The target was a homing endonuclease associated repeat-containing protein from Phenylobacterium.

Target sequence: MTDRPRHRTATDDELLEDLRRLLDEHGKLTMSLIEASPITRSPNTYVRRFGSLTAAYARIGYKMSERQCAAAARFRRPQRNG

Starting antibody Fv, with heavy (HC) and light (LC) chains each numbered sequentially: VH: QVQLQQPGTDLVKPGASVKLSCKASGYTFNLNYIHWVKQRPGQGLEWIGNIWPGDDDTNQNEKFKNKATLTVDKSSSTAYMHLSSLTSEDSAVYYCAIRRNGIAYWGQGTTLTVSS VL: DIVMTQSQKFMSTSVGDRVSVTCKASQNINNRVAWYQQKPGQSPKALIYSASSRLSGVPDRFTGSGSGTDFTLTISDVQSEDLTEYFCEQYYIHHYTFGGGTKLEIK

All structures and binding effects were computed rather than measured, and may be in error.

The first mutant was HC p.Asp56Ser + LC p.Arg32Tyr + LC p.Tyr92Lys. Originally, HC Asp56 grazed target Arg67, LC Tyr92 rested against target Gly61, and LC Arg32 formed a salt bridge with target Asp24 while lying against the like-charged target Arg20. Introduced together, the mutations were a large predicted setback for binding. No reliable complex was obtained; loss of the salt bridge may have contributed.

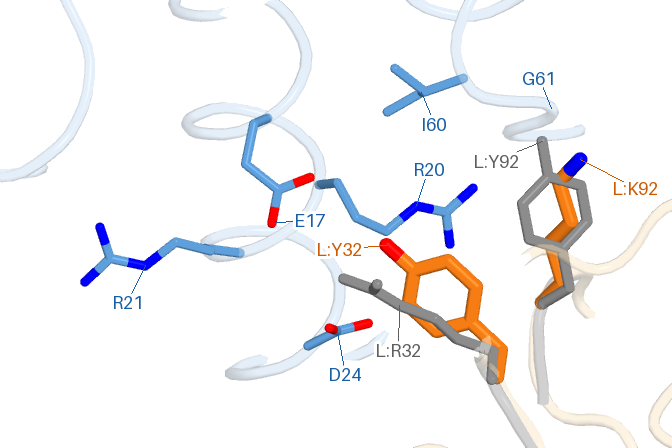
LC p.Arg32Tyr + LC p.Tyr92Lys overlaid on the parent pose, with old side chains gray, new ones orange, and target Glu17, Arg20, Arg21, Asp24, Ile60 and Gly61 blue. Only one of the repeated predictions is pictured each time, with dashes for its possible hydrogen bonds; the text follows the consensus of the predictions, so the two can differ.

HC p.Asp57Asn altered a CDR-H2 aspartate that formed a salt bridge with target Lys28, hydrogen-bonded to target Ser65 and lay against target Arg67. With this mutation, binding was predicted to weaken greatly. The antibody could not be placed with confidence. Asparagine preserves size but removes charge, suggesting that the carboxylate mattered.

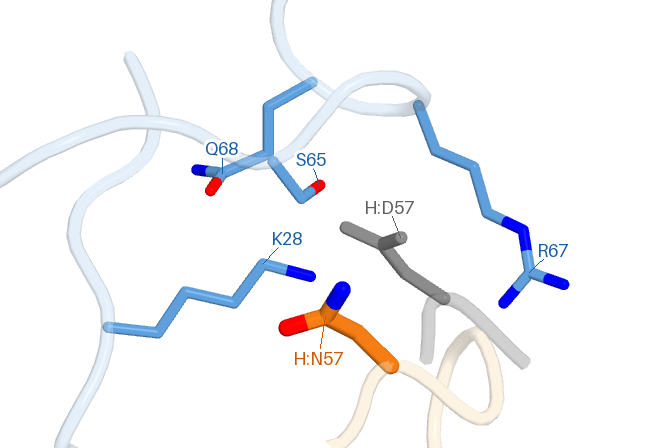
HC p.Asp57Asn with target Lys28, Ser65, Arg67 and Gln68.

HC p.Asp57Met replaced the same partner of target Lys28, Ser65 and Arg67. When it was introduced, the predicted complex was much weaker. No dependable pose emerged, plausibly because a hydrophobic side chain could not reproduce the polar interactions.

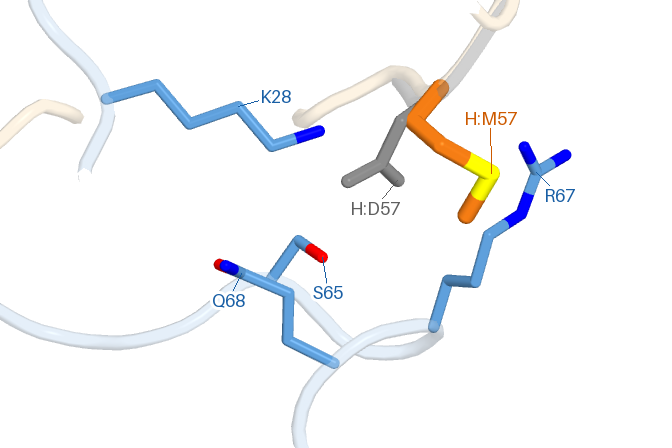
HC p.Asp57Met on the parent pose, with target Lys28, Ser65, Arg67 and Gln68.

In HC p.Leu31Ala + LC p.Arg32Thr + LC p.Tyr91Arg, the original leucine contacted target His26, the arginine contacted target Arg20 and Asp24, and the tyrosine had no consistent partner. This mutant's predicted engagement faded sharply. Its pose was uncertain, and although it shared the loss of LC Arg32 with the first mutant, neither isolated that change.

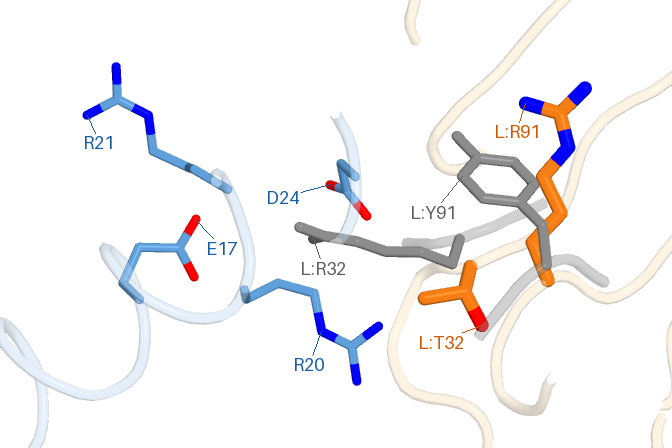
LC p.Arg32Thr + LC p.Tyr91Arg on the parent pose, with target Glu17, Arg20, Arg21 and Asp24.

HC p.Trp52Phe + LC p.Tyr92Phe + LC p.His94Thr altered CDR-H2 and CDR-L3. The tryptophan lay against target His26, Lys28 and Leu33, the tyrosine against target Gly61, and the histidine against target Lys63, whose backbone it hydrogen-bonded. Introduced into this binder, the set was a predicted improvement, and the mutant became the parent sequence. HC Phe52 retained only target Lys28, LC Phe92 grazed target Gly61, and LC Thr94 had no stable contact. HC Asp57 gained packing against target Lys28, while HC Asp55 lost its salt bridge to target Arg67. Smaller side chains may have let the loops settle better, but no single mutation could be credited.

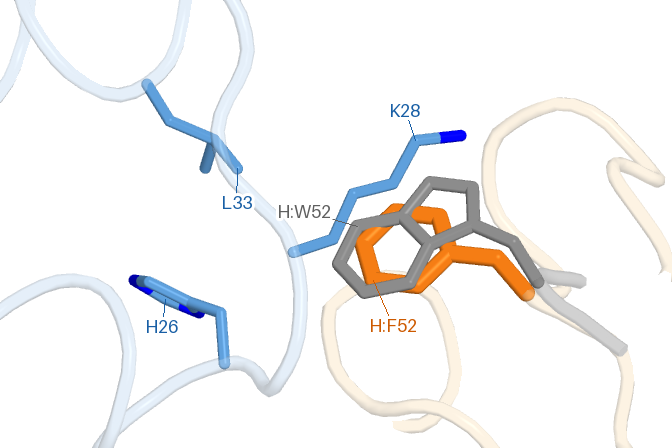
HC p.Trp52Phe with target His26, Lys28 and Leu33.

LC p.Asn30Ile changed a CDR-L1 residue lacking a consistent target contact. With it, binding was predicted to improve, and the mutation was carried forward. The isoleucine lightly touched target Ile60, suggesting a small hydrophobic contact at the interface edge.

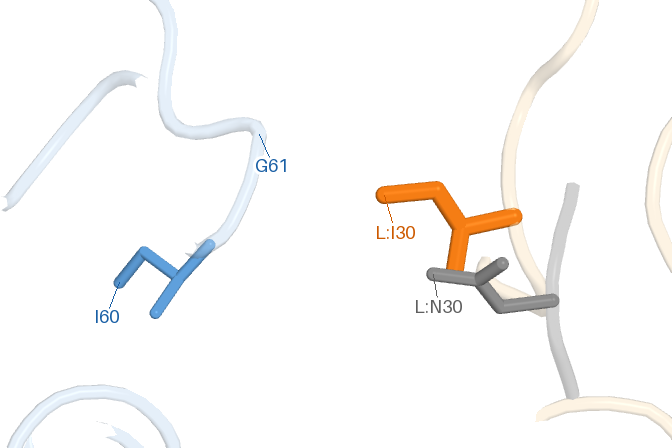
LC p.Asn30Ile with target Ile60 and Gly61.

HC p.Asp57Ser shortened the side chain contacting target Lys28, Ser65 and Arg67. When it was introduced, the modelled complex was far weaker than that of the parent sequence. No reliable pose was found. As with asparagine and methionine, the missing negative charge was the likely cause.

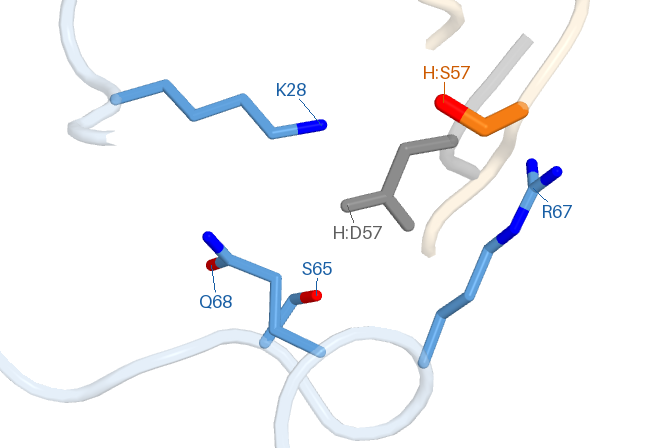
HC p.Asp57Ser on the parent pose, with target Lys28, Ser65, Arg67 and Gln68.

The next mutant was HC p.Asp55Glu + HC p.Asn59Ser + LC p.Ile30Leu. HC Asp55 made a salt bridge to target Lys28 and a backbone hydrogen bond to target Arg67; HC Asn59 brushed target Ser65 and Glu66, and LC Ile30 brushed target Ile60. The mutant's computed engagement fell steeply. Glutamate kept both interactions, but the other two positions lost their contacts, and LC Ile93 no longer packed against target Lys63. Accommodating the longer acid might have shifted the antibody, although its effect was not isolated.

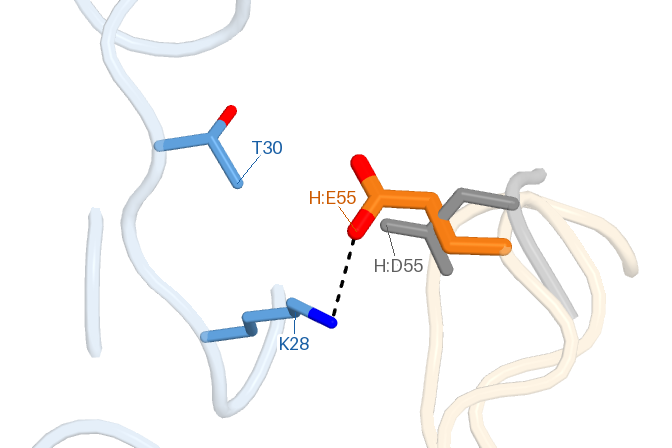
HC p.Asp55Glu with target Lys28 and Thr30.

HC p.Leu31Phe enlarged a CDR-H1 residue that held target His26 through packing and a backbone hydrogen bond. Introduced into the parent sequence, it was a predicted setback. Phenylalanine kept those contacts and reached target Leu33 and Ala36, while other HC residues gained polar interactions with target Glu25 and His26. Only the packing of LC Ile93 against target Lys63 was lost, so the contacts did not readily explain the result.

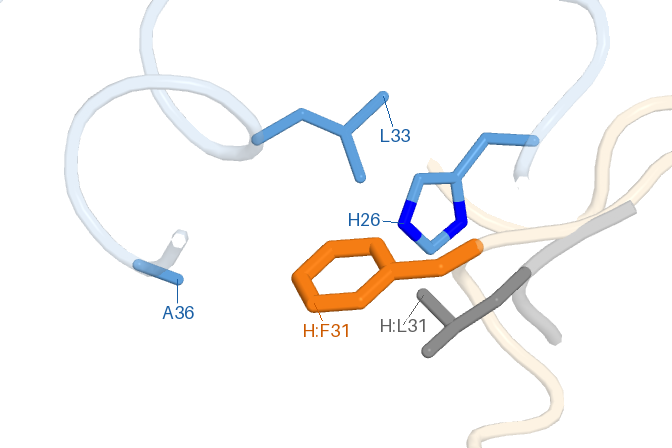
HC p.Leu31Phe with target His26, Leu33 and Ala36.

HC p.Leu31Gln + HC p.Phe52Trp + LC p.Phe92Tyr combined a polar substitution with two reversions, at residues touching target His26, Lys28 and Gly61, respectively. With these mutations, binding was expected to weaken substantially. All three contacts persisted, and tryptophan regained target His26. The contacts offered no explanation, although the result was compatible with a preference for one or both phenylalanines.

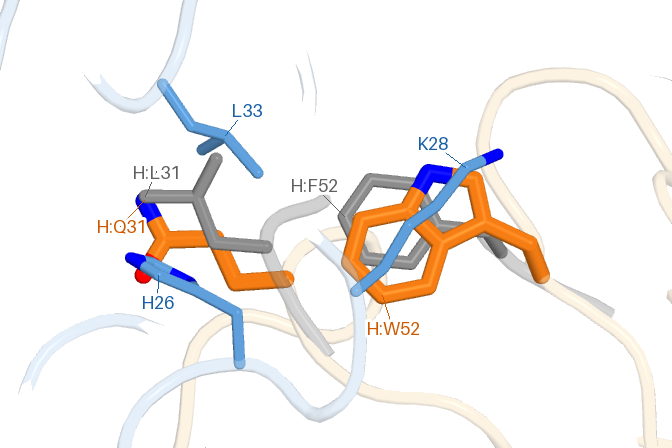
HC p.Leu31Gln + HC p.Phe52Trp with target His26, Lys28 and Leu33.

HC p.Gly102Tyr added a ring to a CDR-H3 position that grazed target Asp24. When it was introduced, the predicted complex was much weaker. Tyrosine lay against target Arg21 and Asp24, and HC Arg100 gained a salt bridge to target Glu25, while LC Ile93 lost its packing with target Lys63. The loop may have depended on glycine's small size or backbone freedom.

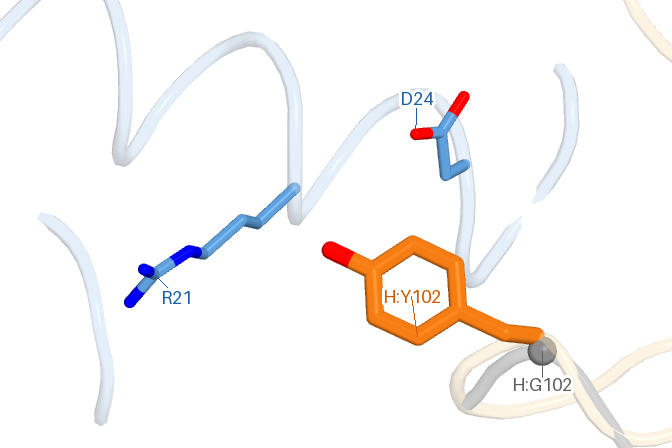
HC p.Gly102Tyr with target Arg21 and Asp24, the parent overlaid on the mutant pose.

HC p.Leu31Pro + HC p.Tyr33Lys + HC p.Asp56Asn replaced the leucine at target His26, a tyrosine lying across target Gly27 and Lys28, and an aspartate skimming target Arg67. This mutant's predicted engagement dropped sharply. No pose was dependable, but a lysine placed beside target Lys28 could have both removed aromatic packing and introduced repulsion.

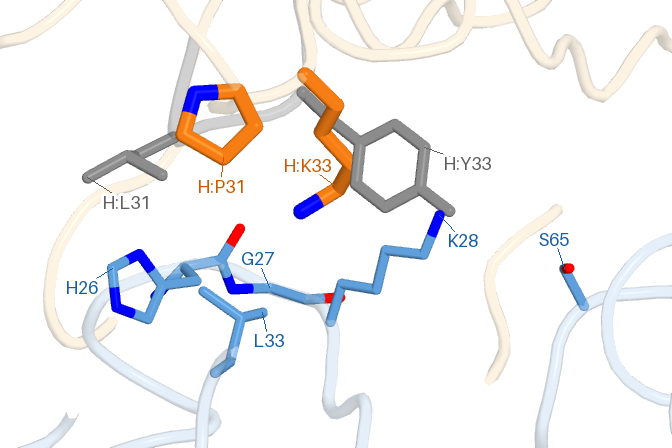
HC p.Leu31Pro + HC p.Tyr33Lys on the parent pose, with target His26, Gly27, Lys28, Leu33 and Ser65.

HC p.Leu31Ile + HC p.Tyr33Arg + LC p.Phe92His changed the same CDR-H1 partners of target His26, Gly27 and Lys28, along with the ring against target Gly61. Introduced together, they were a major computed setback. The antibody again lacked a reliable placement. A positive charge near target Lys28 remained a plausible cause, though it was never tested alone.

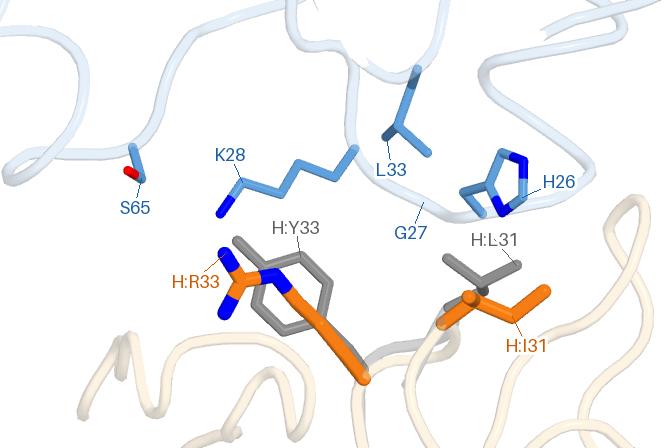
HC p.Leu31Ile + HC p.Tyr33Arg on the parent pose, with target His26, Gly27, Lys28, Leu33 and Ser65.

LC p.Ile93Ser replaced a CDR-L3 side chain resting against target Lys63. With this mutation, binding was predicted to improve, and the mutant became the parent sequence. Serine only brushed that lysine, while neighbouring LC Thr94 gained packing against target Ser65. A small polar residue may have suited this polar stretch and allowed the loop to settle against it.

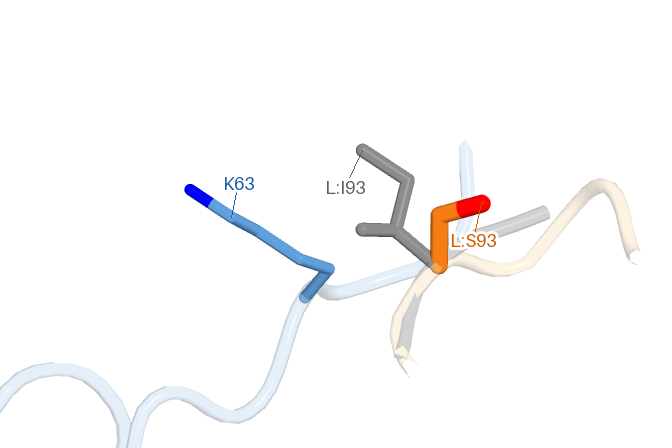
LC p.Ile93Ser with target Lys63.

In HC p.Asp56Asn + HC p.Arg100Gln + HC p.Gly102His, the original aspartate grazed target Arg67, the arginine grazed target Asp24 and Glu25, and the glycine shared a main-chain hydrogen bond with target Asp24. When the set was introduced, the modelled complex was weaker. Asparagine gained a backbone hydrogen bond to target Arg67, glutamine kept the light contacts, and histidine packed against and hydrogen-bonded to target Asp24 in place of the main-chain pairing. Losing that pairing, or two charges complementary to the target, may have outweighed the gains.

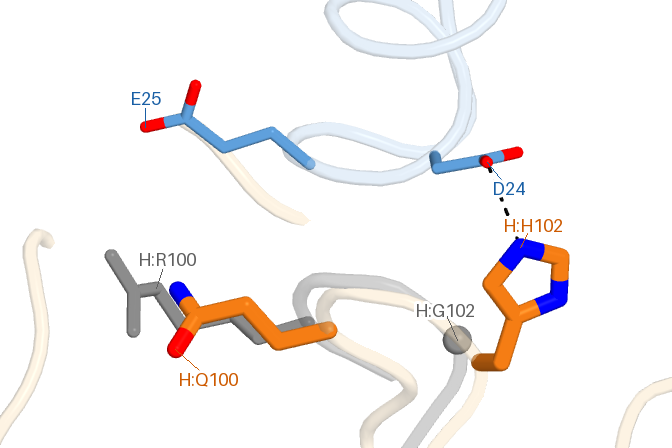
HC p.Arg100Gln + HC p.Gly102His with target Asp24 and Glu25.

HC p.Tyr33Phe + HC p.Asp56Met + HC p.Arg100Ser altered the ring over target Gly27 and Lys28 and the same charged residues near target Arg67, Asp24 and Glu25. The mutant's predicted engagement faded greatly. Phenylalanine and serine preserved their positions' contacts, but methionine had no stable partner, and LC Phe92 and LC Thr94 lost packing against target Lys63 and Ser65, respectively. Reduced charge complementarity was again possible, as was a role for the tyrosine hydroxyl.

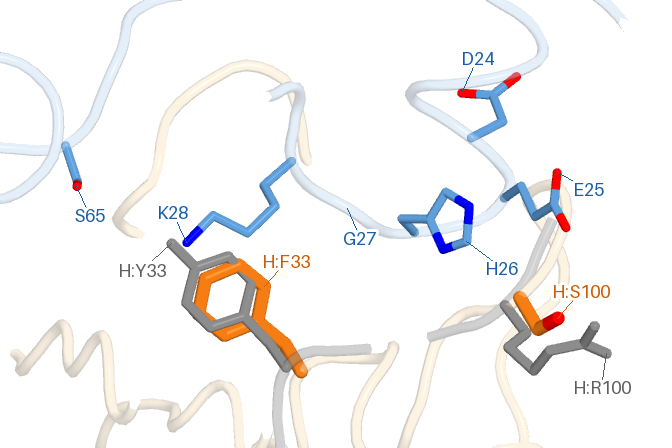
HC p.Tyr33Phe + HC p.Arg100Ser with target Asp24, Glu25, His26, Gly27, Lys28 and Ser65.

LC p.Val33Leu changed a CDR-L1 residue with no persistent target contact. Introduced into this binder, it was predicted to be neutral and was not retained. Leucine likewise had no partner, consistent with a tolerated substitution outside the interface. LC Thr94 switched from target Ser65 to Lys63, and HC Asp57 lost packing against target Lys28.

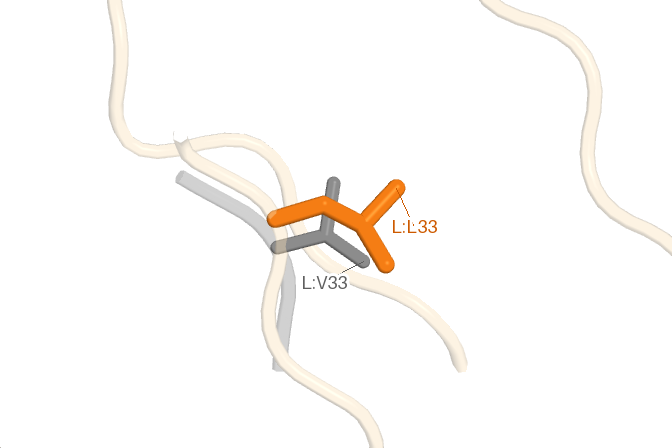
LC p.Val33Leu, with no target residue near enough to be drawn.

HC p.Leu31Pro + HC p.Asn32Arg + HC p.Asn59Phe replaced two partners of target His26, of which HC Asn32 also hydrogen-bonded to the target Glu25 backbone, and a residue brushing target Ser65 and Glu66. With these mutations, binding was predicted to weaken greatly. The CDR-H1 contacts survived, arginine added a salt bridge to target Glu25, and phenylalanine lay against target Ser65. However, LC Arg32 now pressed against the like-charged target Arg20, and CDR-L3 lost packing with target Lys63 and Ser65, suggesting that local gains came at the light chain's expense.

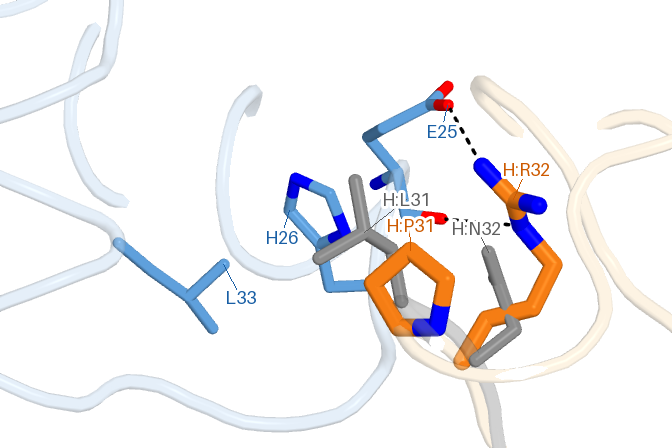
HC p.Leu31Pro + HC p.Asn32Arg with target Glu25, His26 and Leu33.

The best design overall carried HC p.Trp52Phe + LC p.Asn30Ile + LC p.Tyr92Phe + LC p.Ile93Ser + LC p.His94Thr. Its predicted binding was far better than that of the starting antibody, and its interface was modelled with confidence.

Final sequence: VH: QVQLQQPGTDLVKPGASVKLSCKASGYTFNLNYIHWVKQRPGQGLEWIGNIFPGDDDTNQNEKFKNKATLTVDKSSSTAYMHLSSLTSEDSAVYYCAIRRNGIAYWGQGTTLTVSS VL: DIVMTQSQKFMSTSVGDRVSVTCKASQNIINRVAWYQQKPGQSPKALIYSASSRLSGVPDRFTGSGSGTDFTLTISDVQSEDLTEYFCEQYFSTHYTFGGGTKLEIK

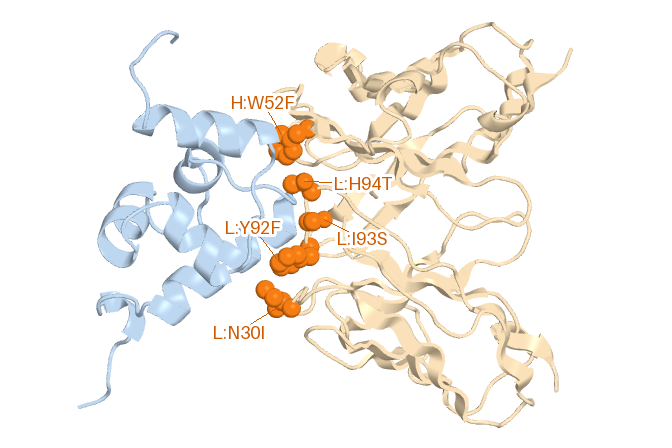
The final complex, with the target pale blue, the binder pale orange, and side chains differing from the start as orange spheres.

Overall, the predictions favored a binder that surrounded target Lys28 with acidic and aromatic side chains: HC Asp55, Asp57, Tyr33 and Phe52. Evidence was strongest for HC Asp57, which also contacted target Ser65 and Arg67 and tolerated none of the replacements tried. HC Leu31 and Asn32 held target His26 and Glu25, while HC Asn101 and Gly102 paired with the target Asp24 backbone. On the light chain, the predictions favored hydrophobic Ile30 and small, polar Ser93, alongside Phe92 against target Lys63 and Thr94 against target Ser65. They disfavored aromatic bulk at HC positions 31 and 102, even when it added contacts. Less certainly, because the evidence came from combined mutations, they also argued against a positive charge at HC position 33, a longer acid at HC position 55, and removal of the charges on HC Asp56, HC Arg100 or LC Arg32.